User: The target is a VRR-NUC domain-containing protein from Rhodobacterales: MTNKKGNPEADIQRPIVKDLRRLLLPPFYVHHSANEVRAGGEQARRRQAILLGMGIHTGFSDLLVAQRLPIWERPLLLYMEVKTETGCLTPAEIEFRDLVELMGWPFVIVRSSVDALEAVTAHGFATRMKRAL
The starting nanobody, numbered sequentially along its chain, is: QVQLVESGGGSVQPGESLRLSCQASGRISSFKAMAWYRQAPGKQRELVARIKSDGIIEYGDSAWGRFTISRDNTRNTVYLQMTSLNVEDTAVYYCNGLLPLEGYPTTYEVYWGRGTQVTVSS

This is the structural model for those sequences.
């Protein structure tokens, strides 16, 4: 049983990562960006400045999913934001989504492992053959 | 803002047919994929059929040879024609859509309908 005051998005994201890693055909990667930057207190502001100086984008999507089978001419890339049922994009996430949109790369908002699997399948990612997906 | 609304569910006898409809009731520009899923009591939700924007259709194992997904290009409507129904097809059937946000043709969100009950009983 998870802590309701913890990170409910993390409880959704962990099964997504598990299922994607199990079902995508290699070579692929599923990357989680630890891009939280928090304001508050002198120590927190200093940490924020250090991370920003190292090039994080605070709105970077929770996951980046990439795949290229050897015979494909080009790789597939999918930016994946994980939200609770009622969750909305933050202003930083909206800014990042707008950048991804300008670049013509796909961005998807998902709320479950089934959503994530549907999204990668619809975008042409190769998965192990499971019809019950 | 998009809502997917299923209709056409009901009770039938084994061997009979049903057609389910799913209509988007909000503004959309196009879809990346539309799909039917189902969930029987005590089972995980499973894919029944998917139609992608490029016209590729994929069926789940339970639907193969008996069910047909199609779309009405003029109405934002997707159908599931089910034939030769049997008791194992009893489930709540859900419409699923991977749809672009208005004004953002490469940003997508996954939408689910509330489901329609299909019951096959002798």
């Amino acid at each position: 049983m998870t802590n309701k005051k913890g990170n409910p998005e993390a409880d959704i994201q962990r099964p997504i990562v598990k299922d994607l890693r199990r079902l995508l055909l290699p070579p692929f990667y599923v990357h989680h960006s630890a891009n939280e930057v928090r304001a508050g207190g002198e120590q927190a502001r200093r940490r924020q400045a250090i991370l920003l100086g190292m090039g994080i984008h605070t709105g970077f999507s929770d996951l980046l999913v990439a795949q290229r089978l050897p015979i494909w001419e080009r790789p597939l890339l999918l930016y994946m934001e994980v939200k609770t049922e009622t969750g909305c994009l933050t202003p930083a996430e909206i800014e990042f989504r707008d950048l991804v949109e300008l670049m013509g790369w796909p961005f998807v908002i998902v709320r479950s492992s089934v959503d994530a699997l549907e999204a990668v399948t619809a975008h042409g990612f190769a998965t192990r053959m499971k019809r019950a997906l | 803002q998009v809502q997917l609304v299923e209709s056409g569910g009901g009770s039938v006898q084994p061997g009979e047919s049903l057609r389910l409809s799913c209509q988007a009731s909000g503004r959309i520009s196009s879809f990346k994929a539309m799909a039917w899923y189902r969930q029987a009591p005590g089972k995980q939700r499973e894919l029944v059929a998917r139609i992608k924007s490029d016209g590729i259709i994929e069926y789940g194992d339970s639907a193969w040879g008996r069910f047909t997904i199609s779309r009405d290009n003029t109405r934002n409507t997707v159908y599931l024609q089910m034939t030769s129904l049997n008791v194992e097809d009893t489930a709540v059937y859900y419409c699923n859509g991977l749809l672009p946000l208005e004004g953002y043709p490469t940003t997508y969100e996954v939408y689910w309908g509330r489901g329609t009950q299909v019951t096959v009983s002798s």
Where do they meet?

Expert: The nanobody's CDR3 pairs backbone to backbone with the target strand from Phe107 to Ile109 and reaches a target helix bearing Arg97, Asp98 and Glu101. CDR1, CDR2 and framework residues meet another target helix, from Val114 to His123. These structures and all binding effects are computed, so treat them as plausible estimates, not measurements. Each candidate is compared with the reference, the best design so far.

User: What happens with histidine in place of the binder's Arg50 and alanine in place of Val110?

Expert: The modelled interface deteriorates. Arg50 in CDR2 forms a salt bridge with target Glu118, whereas histidine offers a hydrogen bond. Position 110 in CDR3 touches target Asp115 either way. Losing the charge pair is the likelier cause, though the substitutions come together.

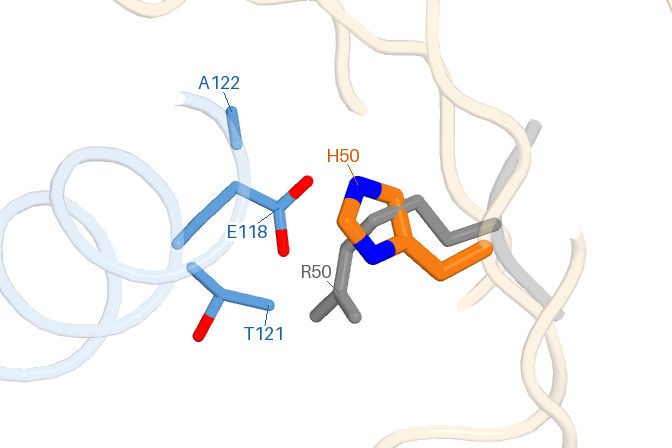
Histidine (new, orange) replaces Arg50 (old, gray) near target Glu118, Thr121 and Ala122 (blue). Each close-up shows one of several predicted models, with close polar atoms joined by dashes; the description keeps to bonds found in a majority of the models.

User: And glycine in place of Tyr104, in CDR3?

Expert: Computed binding goes down. Tyrosine hydrogen-bonds to target Arg97 and Asp98 and lies against Arg97 and Glu101. Glycine, lacking a side chain, only grazes Glu101.

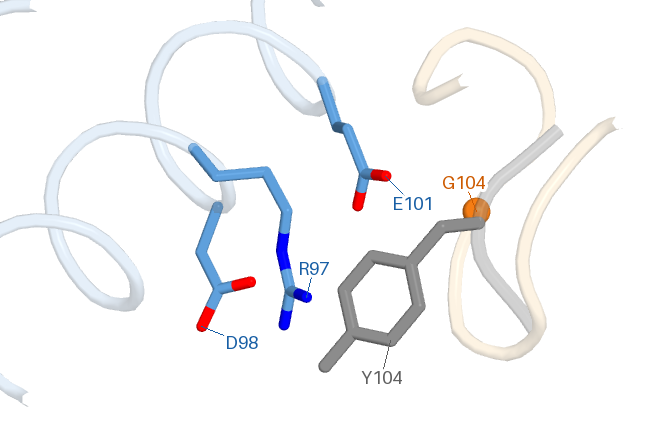
Glycine replaces Tyr104 beside target Arg97, Asp98 and Glu101.

User: What about valine in place of Tyr59 and leucine in place of Thr106?

Expert: This pair is predicted to boost binding and becomes the reference. In CDR3, leucine gives up threonine's side-chain hydrogen bonds but keeps the backbone ones, and nestles against target Glu101, Gly104 and Trp105. In CDR2, where tyrosine only brushed target Arg131, Val59 meets target Leu133, and binder Ile57 bonds to that residue's backbone. These gains apparently outweigh losses that include Tyr104's bond to target Arg97.

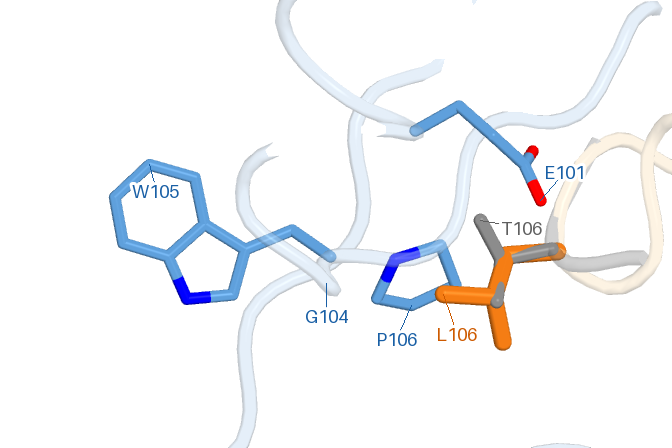
Leucine replaces Thr106 near target Glu101, Gly104, Trp105 and Pro106.

User: How about histidine in place of Leu98 and tryptophan in place of Tyr104?

Expert: The candidate is expected to be a weaker binder. His98 in CDR3 presses against target Val108, Ala119, Ala122 and His123, which leucine scarcely reaches, and hydrogen-bonds to His123. Tryptophan adds contact with target Asp98. These richer contacts do not explain the decline.

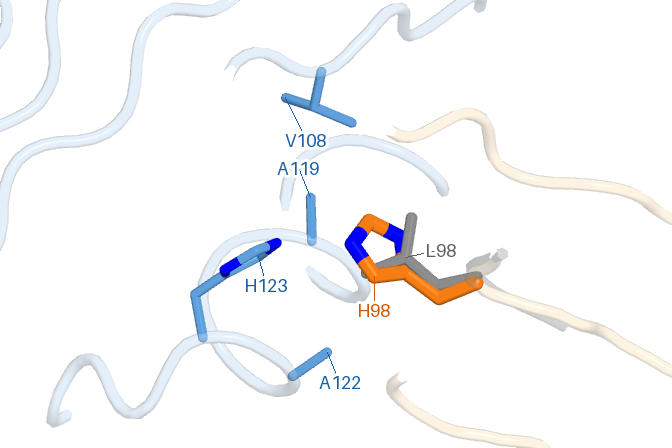
Histidine replaces Leu98 among target Val108, Ala119, Ala122 and His123.

User: Threonine in place of Ile57, with alanine in place of Val110?

Expert: Computed binding holds about level, so the reference stays. Threonine loses isoleucine's packing and backbone bond with target Leu133, while alanine still touches target Asp115. The Leu133 contact seems dispensable, unless alanine compensates.

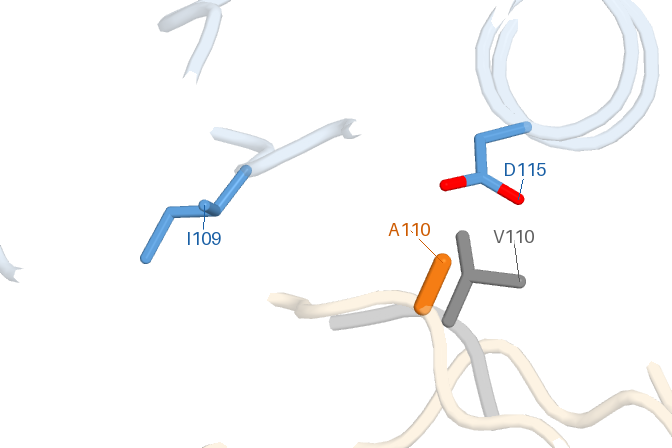
Alanine replaces Val110 near target Ile109 and Asp115.

User: What does threonine in place of Leu106 do?

Expert: This reversal is predicted to diminish binding. Threonine regains its hydrogen bonds to target Glu101 and the Trp105 backbone, but loses leucine's packing there and against Gly104. With leucine's contribution now isolated, nonpolar bulk appears to suit this spot better than a hydroxyl.

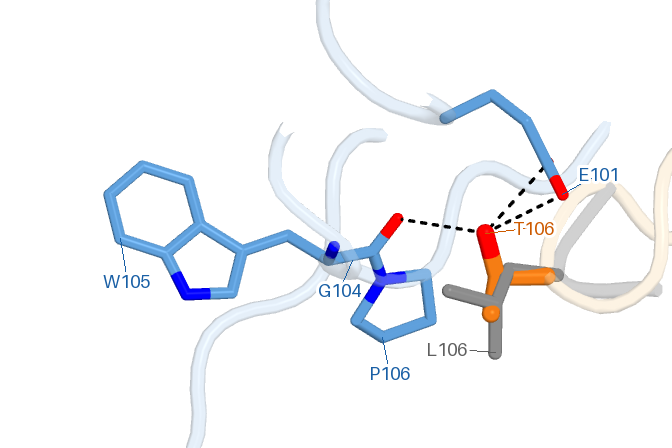
Threonine replaces Leu106 near target Glu101, Gly104, Trp105 and Pro106.

User: And phenylalanine in place of Tyr104, plus isoleucine in place of Thr107?

Expert: The modelled interface deteriorates. Phenylalanine keeps tyrosine's contact with target Glu101 but loses Arg97. Isoleucine rests against both, without threonine's side-chain and backbone hydrogen bonds to Glu101. Each substitution removes a hydroxyl beside charged residues, and either could be responsible.

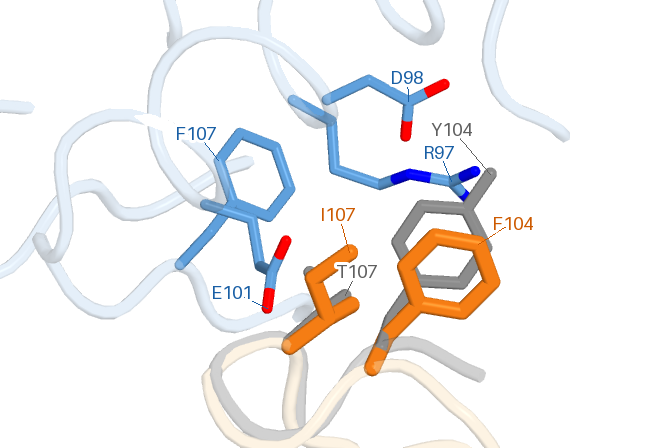
Phenylalanine and isoleucine replace Tyr104 and Thr107 near target Arg97, Asp98, Glu101 and Phe107.

User: What about glutamine in place of Glu58 and aspartate in place of Glu109?

Expert: Predicted binding is essentially unchanged, and neither is kept. In CDR3, aspartate preserves the salt bridge with target Arg111. In CDR2, position 58 shifts from target Ala132 to Leu133, and binder Ile57 loses its backbone bond there, at no evident cost.

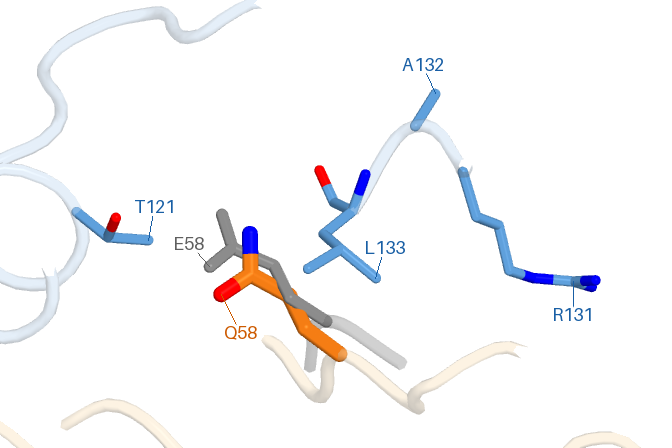
Glutamine replaces Glu58 near target Thr121, Arg131, Ala132 and Leu133.

User: Asparagine in place of Tyr104, with isoleucine in place of Val110?

Expert: Computed binding goes down sharply. Asparagine hydrogen-bonds to target Asp98 and Glu101 but loses tyrosine's contact with Arg97, and binder Thr107 loses its backbone bond to Glu101. The bulkier isoleucine reaches target Glu118 as well as Asp115. CDR3 may sit less well, but the blame cannot be divided.

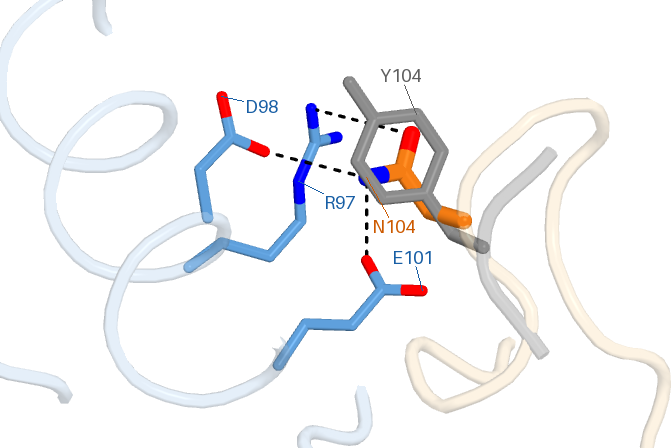
Asparagine replaces Tyr104 beside target Arg97, Asp98 and Glu101.

User: How does histidine in place of Asn96 fare?

Expert: The modelled interface is about as good as before, so the reference stands. At the base of CDR3, asparagine hardly reaches target Glu118, while histidine lies against it and hydrogen-bonds to target Asp115. The added contacts bring no clear benefit here.

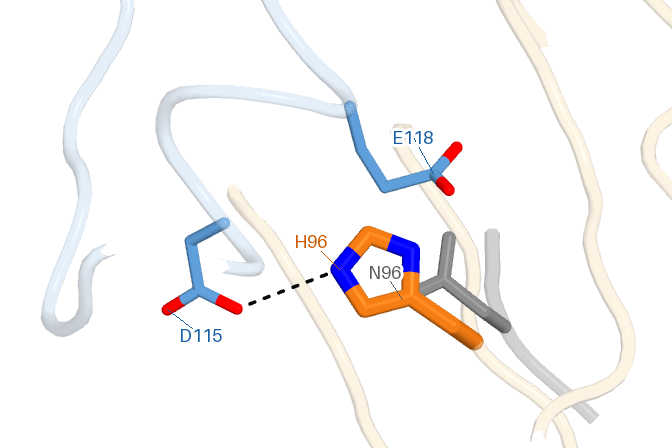
Histidine replaces Asn96 near target Asp115 and Glu118.

User: And arginine in place of Pro105?

Expert: The modelled interface improves, making this the reference. Proline only skims target Glu101, whereas arginine hydrogen-bonds to it through the backbone. Proline lacks a backbone NH, so supplying one may matter more than the charge. Binder Leu101 and Tyr104 also gain contacts with target Arg97, although Leu106 stops packing against Glu101.

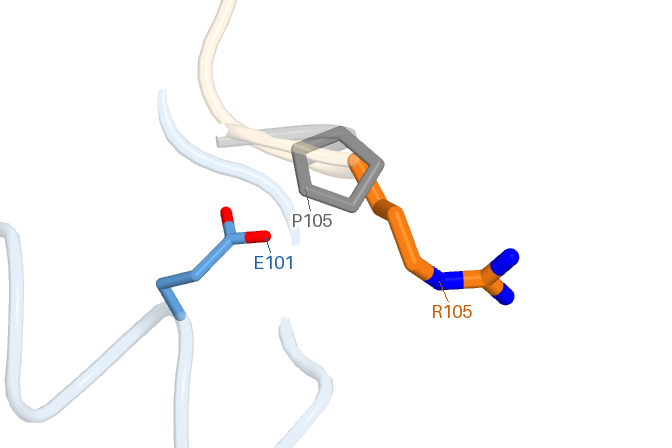
Arginine replaces Pro105 beside target Glu101.

User: What if histidine in place of Asn96 comes with alanine in place of Val110?

Expert: This candidate is expected to be a stronger binder and takes over as the reference. Histidine again engages target Asp115 and Glu118. Alanine keeps valine's contact with Asp115 and adds a backbone bond to target Ile109, extending the strand pairing, perhaps because a smaller side chain lets the strands approach. Neither substitution brought a gain in earlier candidates, so the benefit may depend on their combination or on Arg105.

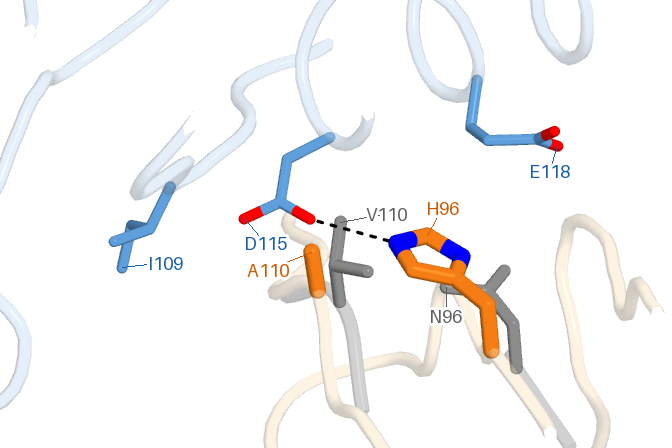
Histidine and alanine replace Asn96 and Val110 near target Ile109, Asp115 and Glu118.

User: Glutamate in place of Leu98, with leucine in place of Thr107?

Expert: Computed binding drops steeply, and the candidate has no reliable placement on the target. In the reference, Leu98 touches target Ala119 and Thr107 hydrogen-bonds to target Glu101. A charge against a nonpolar patch, or the missing hydroxyl, could plausibly be the cause.

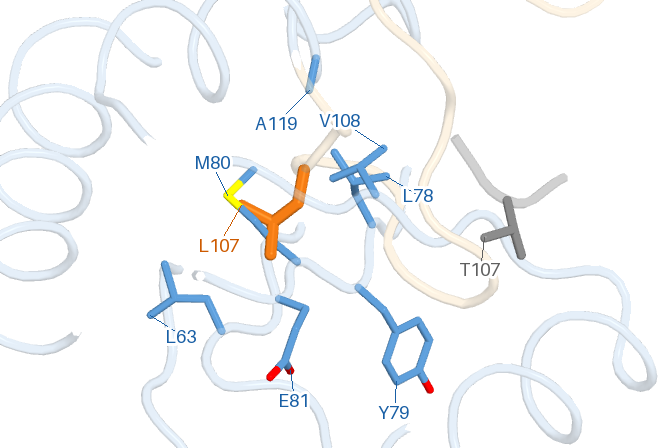
Leucine replaces Thr107, with the variant overlaid on the reference pose and target Leu63, Leu78, Tyr79, Met80, Glu81, Val108 and Ala119 drawn.

User: What about glycine in place of Leu101 and isoleucine in place of Thr107?

Expert: Together they are predicted to diminish binding. Glycine gives up leucine's contact between CDR3 and target Arg97. Isoleucine still touches target Arg97 and Phe107 but again loses the hydrogen bonds to Glu101. Either loss could count.

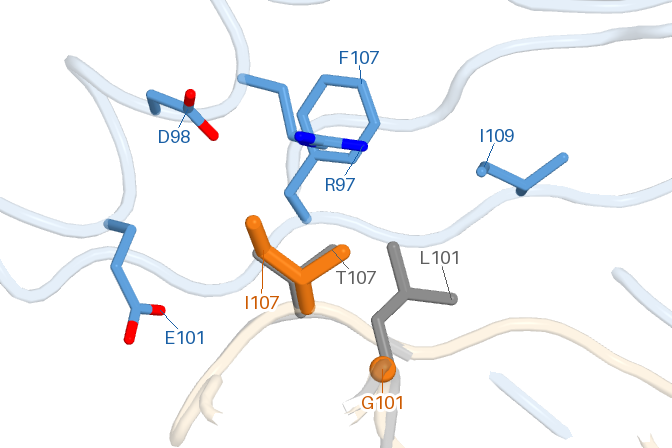
Glycine and isoleucine replace Leu101 and Thr107 near target Arg97, Asp98, Glu101, Phe107 and Ile109.

User: And lysine in place of Leu101, with asparagine in place of Tyr104?

Expert: A weaker binder is expected. Lysine leaves target Arg97, possibly repelled by its like charge, and only grazes target Ile109. Asparagine bonds to target Glu101 instead of Arg97 and Asp98. As in the earlier candidate with Asn104, binder Thr107 loses its backbone bond to Glu101.

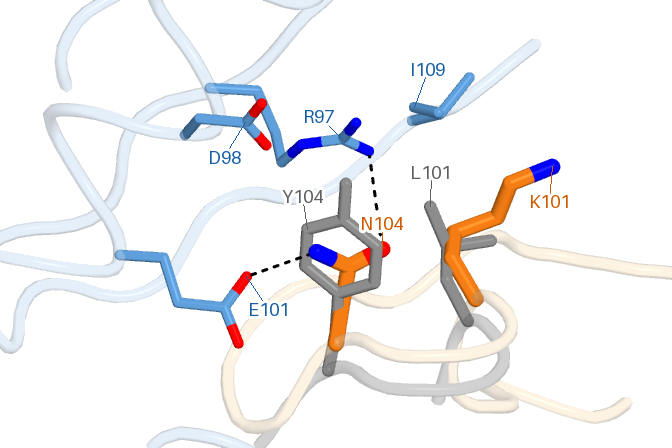
Lysine and asparagine replace Leu101 and Tyr104 near target Arg97, Asp98, Glu101 and Ile109.

User: Proline in place of Thr107, with arginine in place of Glu109?

Expert: The modelled interface deteriorates severely, leaving no trustworthy bound arrangement. Proline has neither the hydroxyl nor the backbone NH that threonine can offer target Glu101. Arginine would turn the salt bridge with target Arg111 into a meeting of like charges. Both are plausible causes.

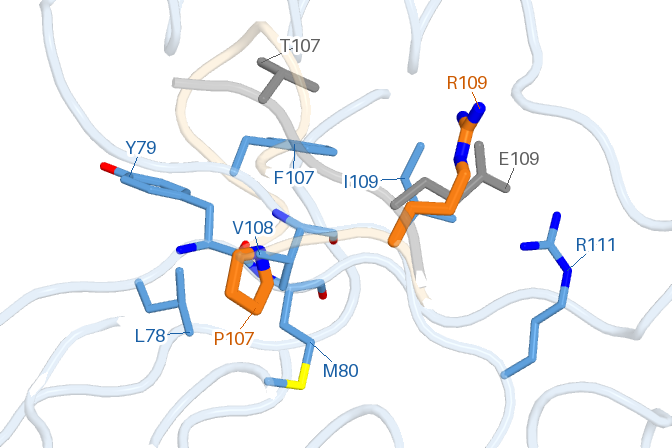
Proline and arginine replace Thr107 and Glu109, with the variant overlaid on the reference pose and target Leu78, Tyr79, Met80, Phe107, Val108, Ile109 and Arg111 drawn.

User: Which design comes out best overall?

Expert: The one carrying Val59, His96, Arg105, Leu106 and Ala110. It is expected to be a much stronger binder than the start, and its interface is confidently predicted.
Its sequence is: QVQLVESGGGSVQPGESLRLSCQASGRISSFKAMAWYRQAPGKQRELVARIKSDGIIEVGDSAWGRFTISRDNTRNTVYLQMTSLNVEDTAVYYCHGLLPLEGYRLTYEAYWGRGTQVTVSS

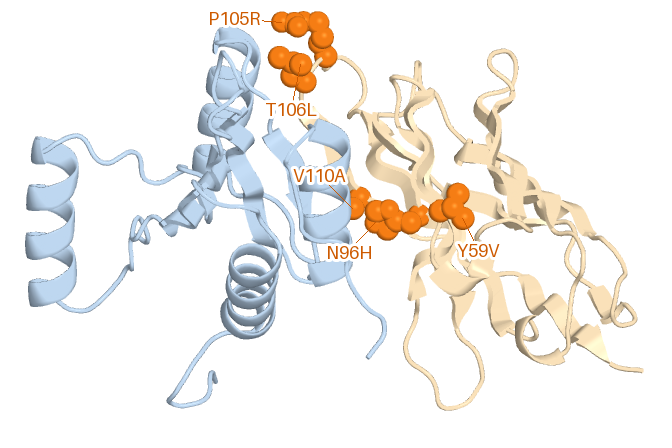
The final complex shows the target in pale blue, the binder in pale orange and the changed side chains as orange spheres.

User: What does this target want from a binder?

Expert: The predictions favor a CDR3 whose residues 106, 108 and 110 pair with the backbone of target Phe107 and Ile109. Around target Arg97, Asp98 and Glu101, they favor tyrosine at binder position 104, arginine over proline at 105, and threonine at 107. Leucine at 106 beats threonine against target Gly104 and Trp105.

They also support keeping the binder's Arg50 opposite target Glu118, an acidic residue at 109 opposite target Arg111, and leucines at 98 and 101. Histidine at 96 and a small alanine at 110 do well together beside target Asp115. Binder Lys32, Tyr37, Lys52 and Trp112 hold the same helix, but are never varied.

The predictions argue against replacing Tyr104 or Thr107, breaking the salt bridges, or putting charges on those two leucine positions, though most of this evidence comes from paired substitutions. Extra contacts alone do not reliably raise computed binding.